# Mutating a minibinder against a HicB antitoxin

The target was a HicB family antitoxin from a type II toxin-antitoxin system of Lactiplantibacillus.

Target sequence: MLVSYPALFYYDSSESVPFFITFPDFKNSSTQGKNVTDAMAMATDWLGINGADYLENGHMIPAPSALAVISLKQNNPYPNDLHYDSEQSFKSMVLVDLEAYLNGKTKVQKKLSQFRSR

Starting binder, 68 residues: MKALFVNVDGERFSITFRPDAEPKDLRRIFRLQFVKAKKLGSEEMIEKFLREVAKYDPEFAEELKKAA

Here is the predicted structure of the unmutated complex.
């Protein structure tokens, strides 16, 4: 199941891991990355891990926001504490295959449901 | 990939980081999430968050606790 979500990539060269990454559709969400490529990979993994966790626990996954309606400034989750270089920070859609992060729990739950329905 | 999850009173915190991350590399992300936990959380939220941080950096967890 392929899904896409916007993410915000806050860059601060003074930090040992320069990119701080957040997901506006998911409260209290964060990951980090050393450079653009690493940050994009970490963002994909965050979405995969957390999106699968929503599905496996029967929670409604949030609908993705359009990239155009979010911004680094307006959607900064820590406006007094998160400093960033606006020229090196960016926003991007992140593609993930949620099915690749389901670790076989769906198959186990399907077997258990079949036993219970007997 | 490693993850720190805390879920209290319908508030869910989710942080991911590389398994080889050094404690110094996690201090910003832990500090920022702790700011949010203090702002939104109950005593239970704060305690659980600090307990999870202590698994990776017990000295920093104590530093955060004293600053609260």
């Amino acid at each position: 199941m392929l899904v896409s979500y916007p993410a915000l990539f806050y860059y601060d060269s003074s930090e040992s891991v320069p990119f701080f990454i957040t997901f506006p559709d998911f409260k209290n969400s964060s990951t980090q990355g050393k450079n653009v490529t690493d940050a994009m990979a970490m963002a994909t993994d965050w979405l995969g891990i957390n999106g699968a966790d929503y599905l496996e626990n029967g929670h409604m996954i949030p609908a993705p926001s359009a990239l155009a309606v979010i911004s680094l400034k307006q959607n900064n989750p820590y406006p007094n504490d998160l400093h960033y270089d606006s020229e090196q920070s960016f926003k991007s859609m992140v593609l993930v295959d949620l099915e690749a992060y389901l670790n076989g729990k769906t198959k186990v739950q399907k077997k258990l449901s079949q036993f219970r329905s007997r | 990939m490693k993850a720190l999850f805390v879920n209290v009173d319908g508030e869910r915190f989710s942080i991911t980081f590389r398994p080889d991350a050094e404690p110094k590399d996690l201090r910003r992300i832990f500090r920022l999430q702790f700011v949010k936990a203090k702002k939104l959380g109950s005593e239970e939220m704060i305690e659980k968050f600090l307990r999870e941080v202590a698994k990776y950096d017990p000295e920093f967890a104590e530093e955060l606790k004293k600053a609260a």

Nothing was measured in a lab: both the structures and the verdicts on each mutation were computed predictions. Below, residues belong to the binder unless labelled as the target's.

## The site

The binder's second strand paired with the target backbone, S14 bonding to target N28 and S30, and T16 to target S30. Both rested against target W46. On either side, R12 and R18 formed salt bridges with target D53 and D38, respectively. The first helix covered target F20 and Y78, while M1 lay against target M42, D45 and I49.

Each design was made from, and compared with, the best so far, called the working design.

## I15E, F17V and K36R

The calculation disfavored I15E, F17V and K36R together. E15 gained hydrogen bonds to target S30, and R36 to target N28 and P77, but I29 lost its packing against target F20 and T31. The new bonds may not have repaid the loss of hydrophobic bulk in the second strand. The starting binder remained the working design.

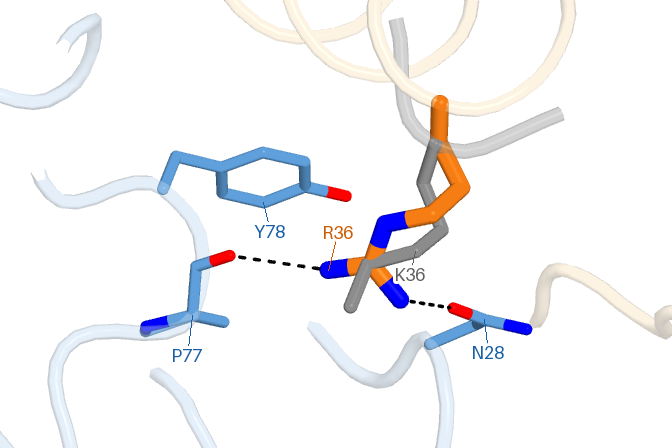
K36R near target N28, P77 and Y78, with the old side chain gray, the new one orange and target residues blue. These views use one predicted model apiece and draw its polar contacts as dashes; a bond that most other predictions lack is treated as absent in the text.

## F5I and N7E

F5I with N7E was predicted to be advantageous. In the first strand, F5 had only grazed target I49 and N50, and N7 had no stable partner. I5 packed against target L112 and paired backbones with target K111, while E7 paired with target S113 and F115. This added strand pairing plausibly explained the gain, and both mutations were kept.

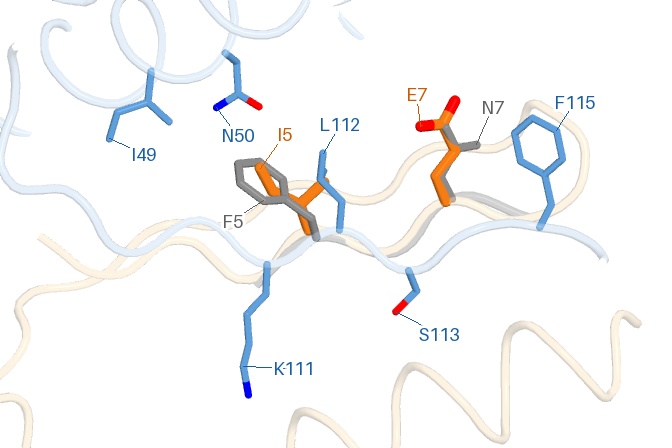
F5I and N7E with target I49, N50, K111, L112, S113 and F115.

## F17A and D25E

Combining F17A and D25E was predicted to be damaging. In the first helix, the longer E25 still touched target V17 and Q32 but lacked aspartate's hydrogen bond to target S16. Alanine removed a ring that had brushed target T31 and M42. Either loss could have mattered.

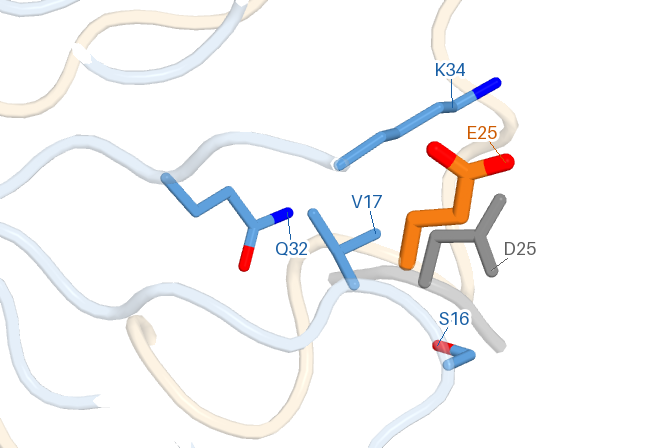
D25E beside target S16, V17, Q32 and K34.

## I5S

On its own, I5S was disfavored. Serine lost both the packing against target L112 and the backbone pairing with target K111. Its backbone could make the same bonds in principle, which suggested that a hydrophobic side chain helped hold the strands together.

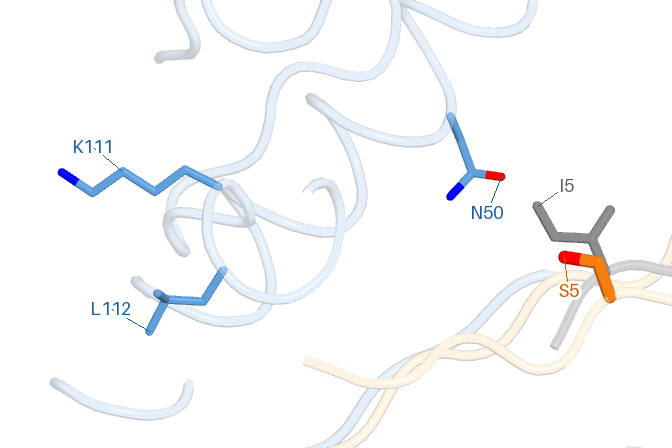
I5S near target N50, K111 and L112.

## R28L, R31A and K36L

The calculation strongly disfavored R28L, R31A and K36L, all in the first helix. L28 kept contact with target E15 but lost target V17, F20 and Q32, and L36 exchanged target P77 and Y78 for target N28. R31 had only skimmed target E15. Removing three positive charges near an acidic surface may have contributed, but no single mutation could be blamed.

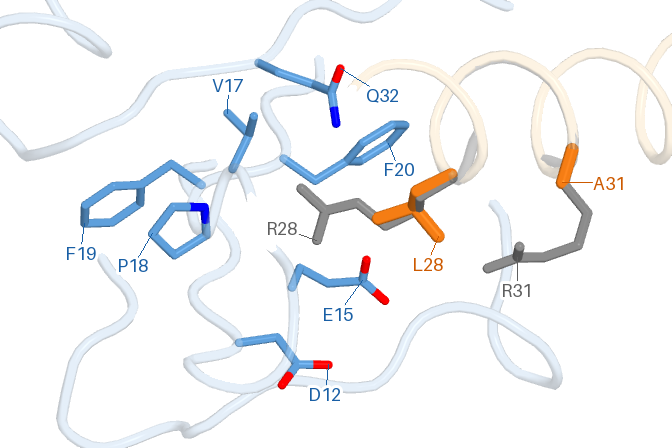
R28L and R31A with target E15, V17, F20 and Q32.

## D9R and K48Y

D9R and K48Y were predicted to be tolerated, without improvement, and were not kept. R9, in a loop, scarcely reached target F115. In the second helix, Y48 traded a hydrogen bond to the target Q114 backbone for glancing contacts, so that bond appeared dispensable.

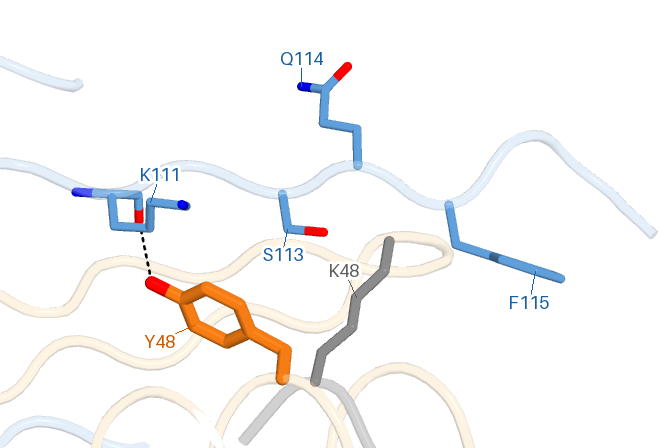
K48Y near target K111, S113, Q114 and F115.

## S14N and R28Q

S14N with R28Q was predicted to be severely damaging. N14 lost the backbone pairing with target N28, and nearby R12 lost its hydrogen bond to target N50. Q28 retained only target E15 among arginine's partners. A larger residue at position 14 may have disturbed the strand, though this pair could not separate the effects.

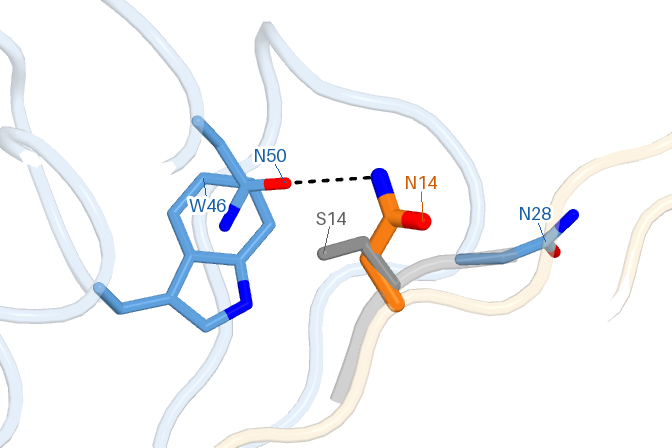
S14N among target N28, W46 and N50.

## G10L

G10L was neutral in the calculation and was not kept. Neither residue made lasting target contact from this loop, so the added hydrophobic surface apparently went unused.

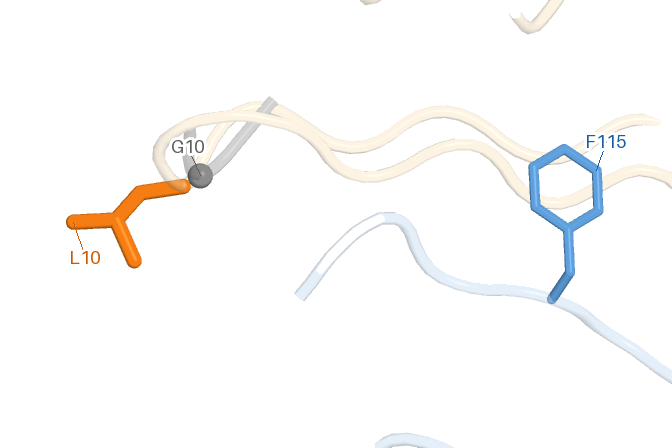
G10L with target F115.

## S14E

The single mutation S14E was strongly disfavored. Glutamate still hydrogen-bonded to target N50, but the backbone pairing with target N28 disappeared, and R12 lost target N50 and Y54. The same losses had accompanied asparagine, suggesting that the space beside target W46 suited a small side chain.

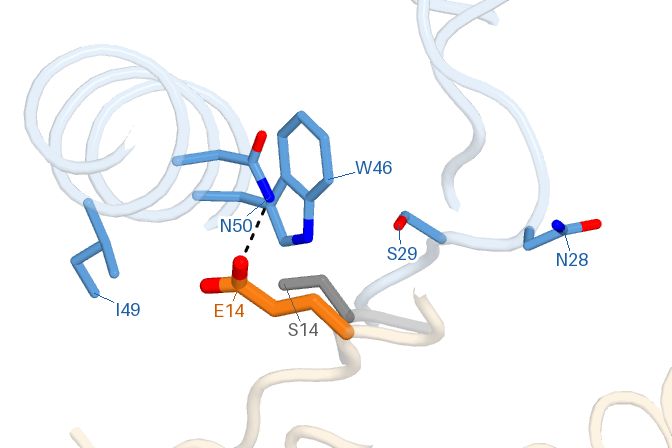
S14E with target N28, S29, W46, I49 and N50.

## K2L, Q33D and M45L

Together, K2L, Q33D and M45L were predicted to be tolerated, leaving the working design unchanged. D33 gained hydrogen bonds to target S30 and Y78, while L32 lost its bond to target Y78 and L2 lost lysine's bond to target Q109. Position 45 stayed out of contact. Gains and losses may have cancelled.

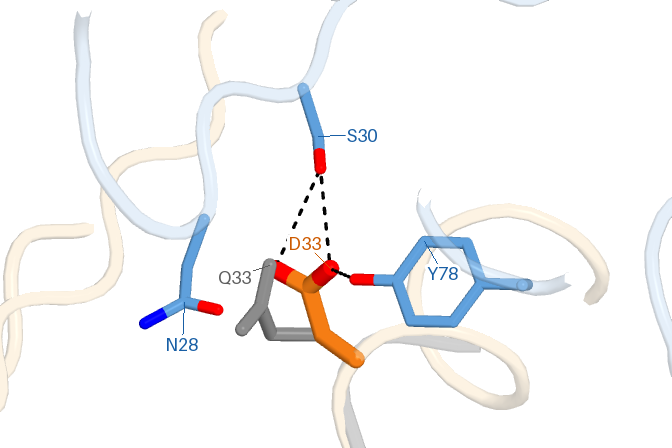
Q33D beside target N28, S30 and Y78.

## D9N, R28Q and K36S

The calculation favored D9N, R28Q and K36S, and all three entered the working design. S36 replaced lysine's bond to the target P77 backbone with hydrogen bonds to target N28 and Y78, and V35 now met target Y78. Q28 gave up arginine's hydrogen bonds but still packed against target E15 and F20; N9 had no steady partner.

A short polar residue at position 36 may have seated the helix better, although it was not tested alone. The presence of R28Q here also made S14N the likelier cause of the earlier damage.

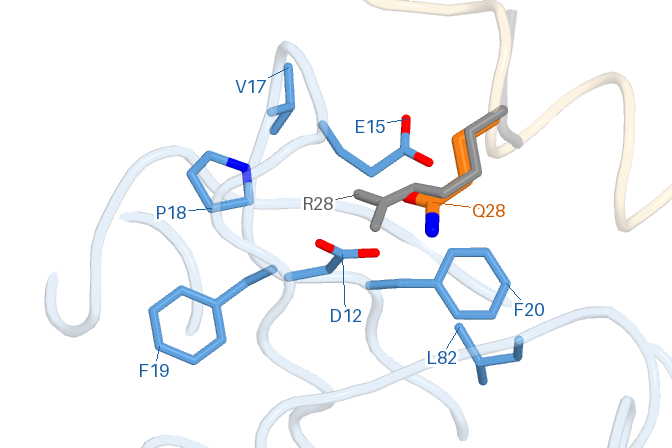
R28Q near target E15, V17, F20 and L82.

## L4Y

L4Y made no appreciable predicted difference and was set aside. Tyrosine reached target K111, which leucine had not, while F17 lost contact with target Q32. An added contact did not guarantee a better design.

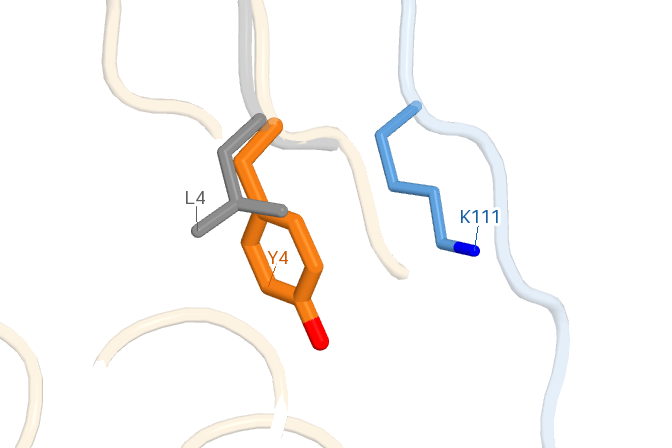
L4Y with target K111.

## E7H, F13Y and E52Q

E7H, F13Y and E52Q were predicted to be damaging as a group. Position 7 made only marginal contact before and after, Y13 lay against target N28 as F13 had, and position 52 remained off the interface. S36 lost its hydrogen bond to target N28, but the contacts otherwise explained little.

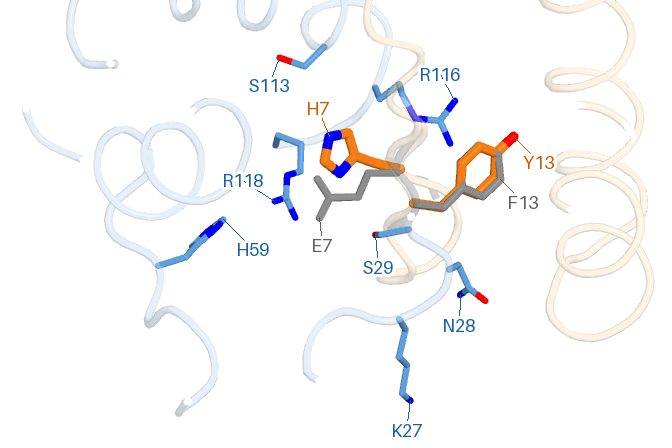
E7H and F13Y with target N28, H59, R116 and R118.

## L32A

The calculation strongly disfavored L32A. From the first helix, leucine had packed against target F20, Y78, D81 and L82; alanine reached only the aromatic pair. S14 also lost its pairing with target N28. Filling this largely hydrophobic pocket probably steadied the wider interface.

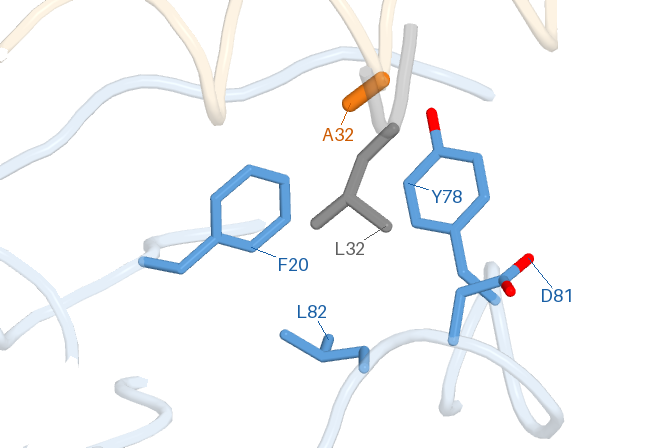
L32A among target F20, Y78, D81 and L82.

## A3V

A3V was predicted to be advantageous and was carried forward. Alanine in the first strand had hardly reached target I49, whereas valine packed against both target I49 and V108. Its two extra methyl groups likely filled a hydrophobic gap between them.

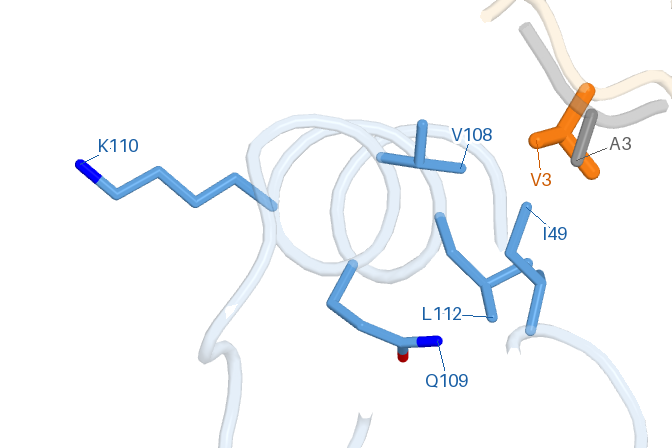
A3V near target I49, V108 and L112.

## K2L and R51E

K2L paired with R51E was disfavored. Leucine replaced a positive charge close to target K111 with a packing contact, and the first strand gained backbone bonds, yet V3 lost target V108. Position 51 had no stable target contact. The lost packing may have outweighed the gains, but the charge reversal could not be excluded.

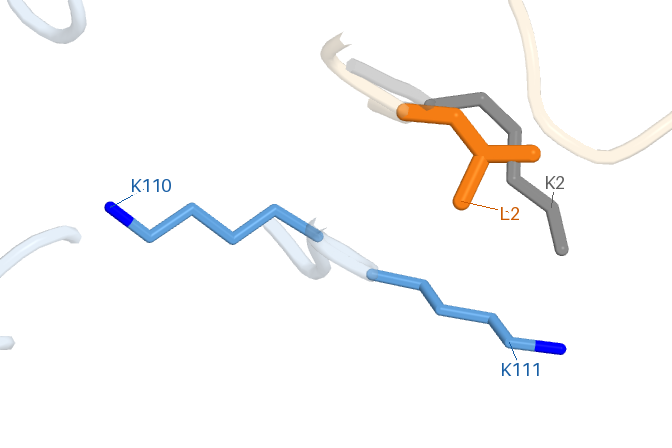
K2L beside target K110 and K111.

## K2L, F17A and V35I

The combination of K2L, F17A and V35I was predicted to be damaging. L2 lay against target K110 and L112, and I35 added target D81 to its contact with target Y78. However, A17 no longer packed against target Q32, I15 lost target S30, and V3 lost target V108.

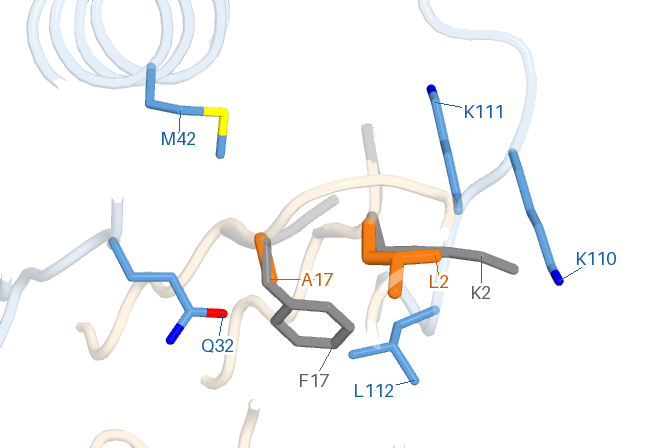
F17A and K2L with target Q32, M42, K110, K111 and L112.

## F17A and V35I

Without K2L, F17A and V35I were still disfavored. The same packing against target Q32, S30 and V108 disappeared, so those losses did not require K2L. Every design that shrank F17 fared worse, hinting that its ring supported the interface, though it was never mutated alone.

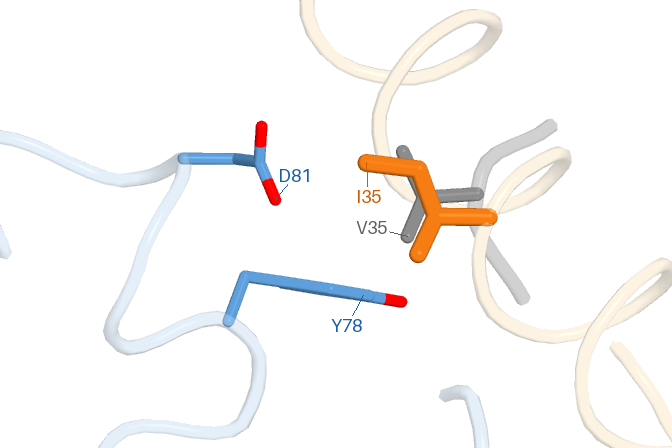
V35I beside target Y78 and D81.

## L32K

L32K was predicted to be damaging. Lysine preserved packing against target F20, Y78 and L82 and hydrogen-bonded to the target D81 backbone, but V3 lost target V108 and F17 lost target Q32. Its long chain seemed a partial substitute for leucine, with a charge less suited to the pocket.

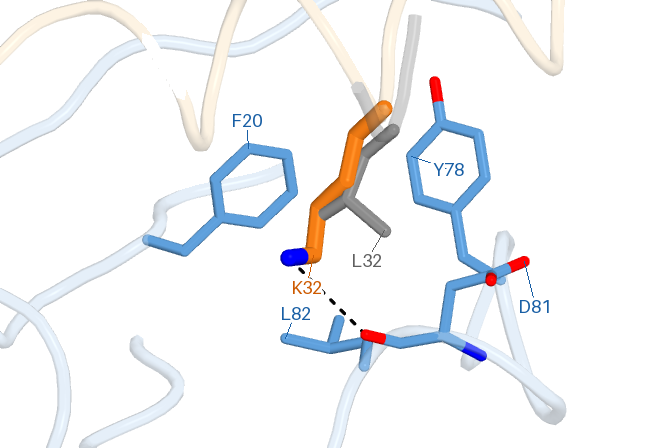
L32K among target F20, Y78, D81 and L82.

## The final design

The best design carried A3V, F5I, N7E, D9N, R28Q and K36S. The calculation strongly favored it over the start and modelled its interface with confidence.

Final sequence: MKVLIVEVNGERFSITFRPDAEPKDLRQIFRLQFVSAKKLGSEEMIEKFLREVAKYDPEFAEELKKAA

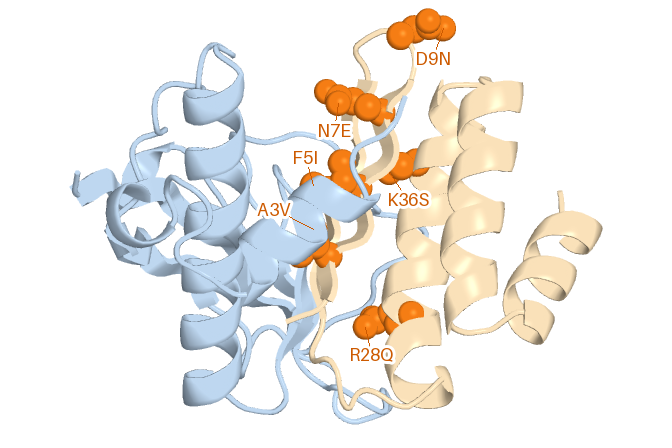
The final complex, with the target pale blue, the binder pale orange and side chains differing from the start as orange spheres.

## What this target wants from a binder

The predictions favored a second strand paired with target N28 and S30, with a small serine at position 14 and T16 beside target W46. R12 and R18 flanked it with salt bridges to target D53 and D38, although neither was varied. In the first strand, branched hydrophobic residues at positions 3 and 5 suited target I49, V108 and L112. In the first helix, leucine was preferred at position 32, against target F20, Y78 and L82, and the polar Q28 and S36 were favored as part of a group.

The predictions argued against larger polar residues at position 14, serine at position 5, and alanine or lysine at position 32. On the less direct evidence of combined mutations, they also argued against shrinking F17 or making positions 28, 31 and 36 all nonpolar.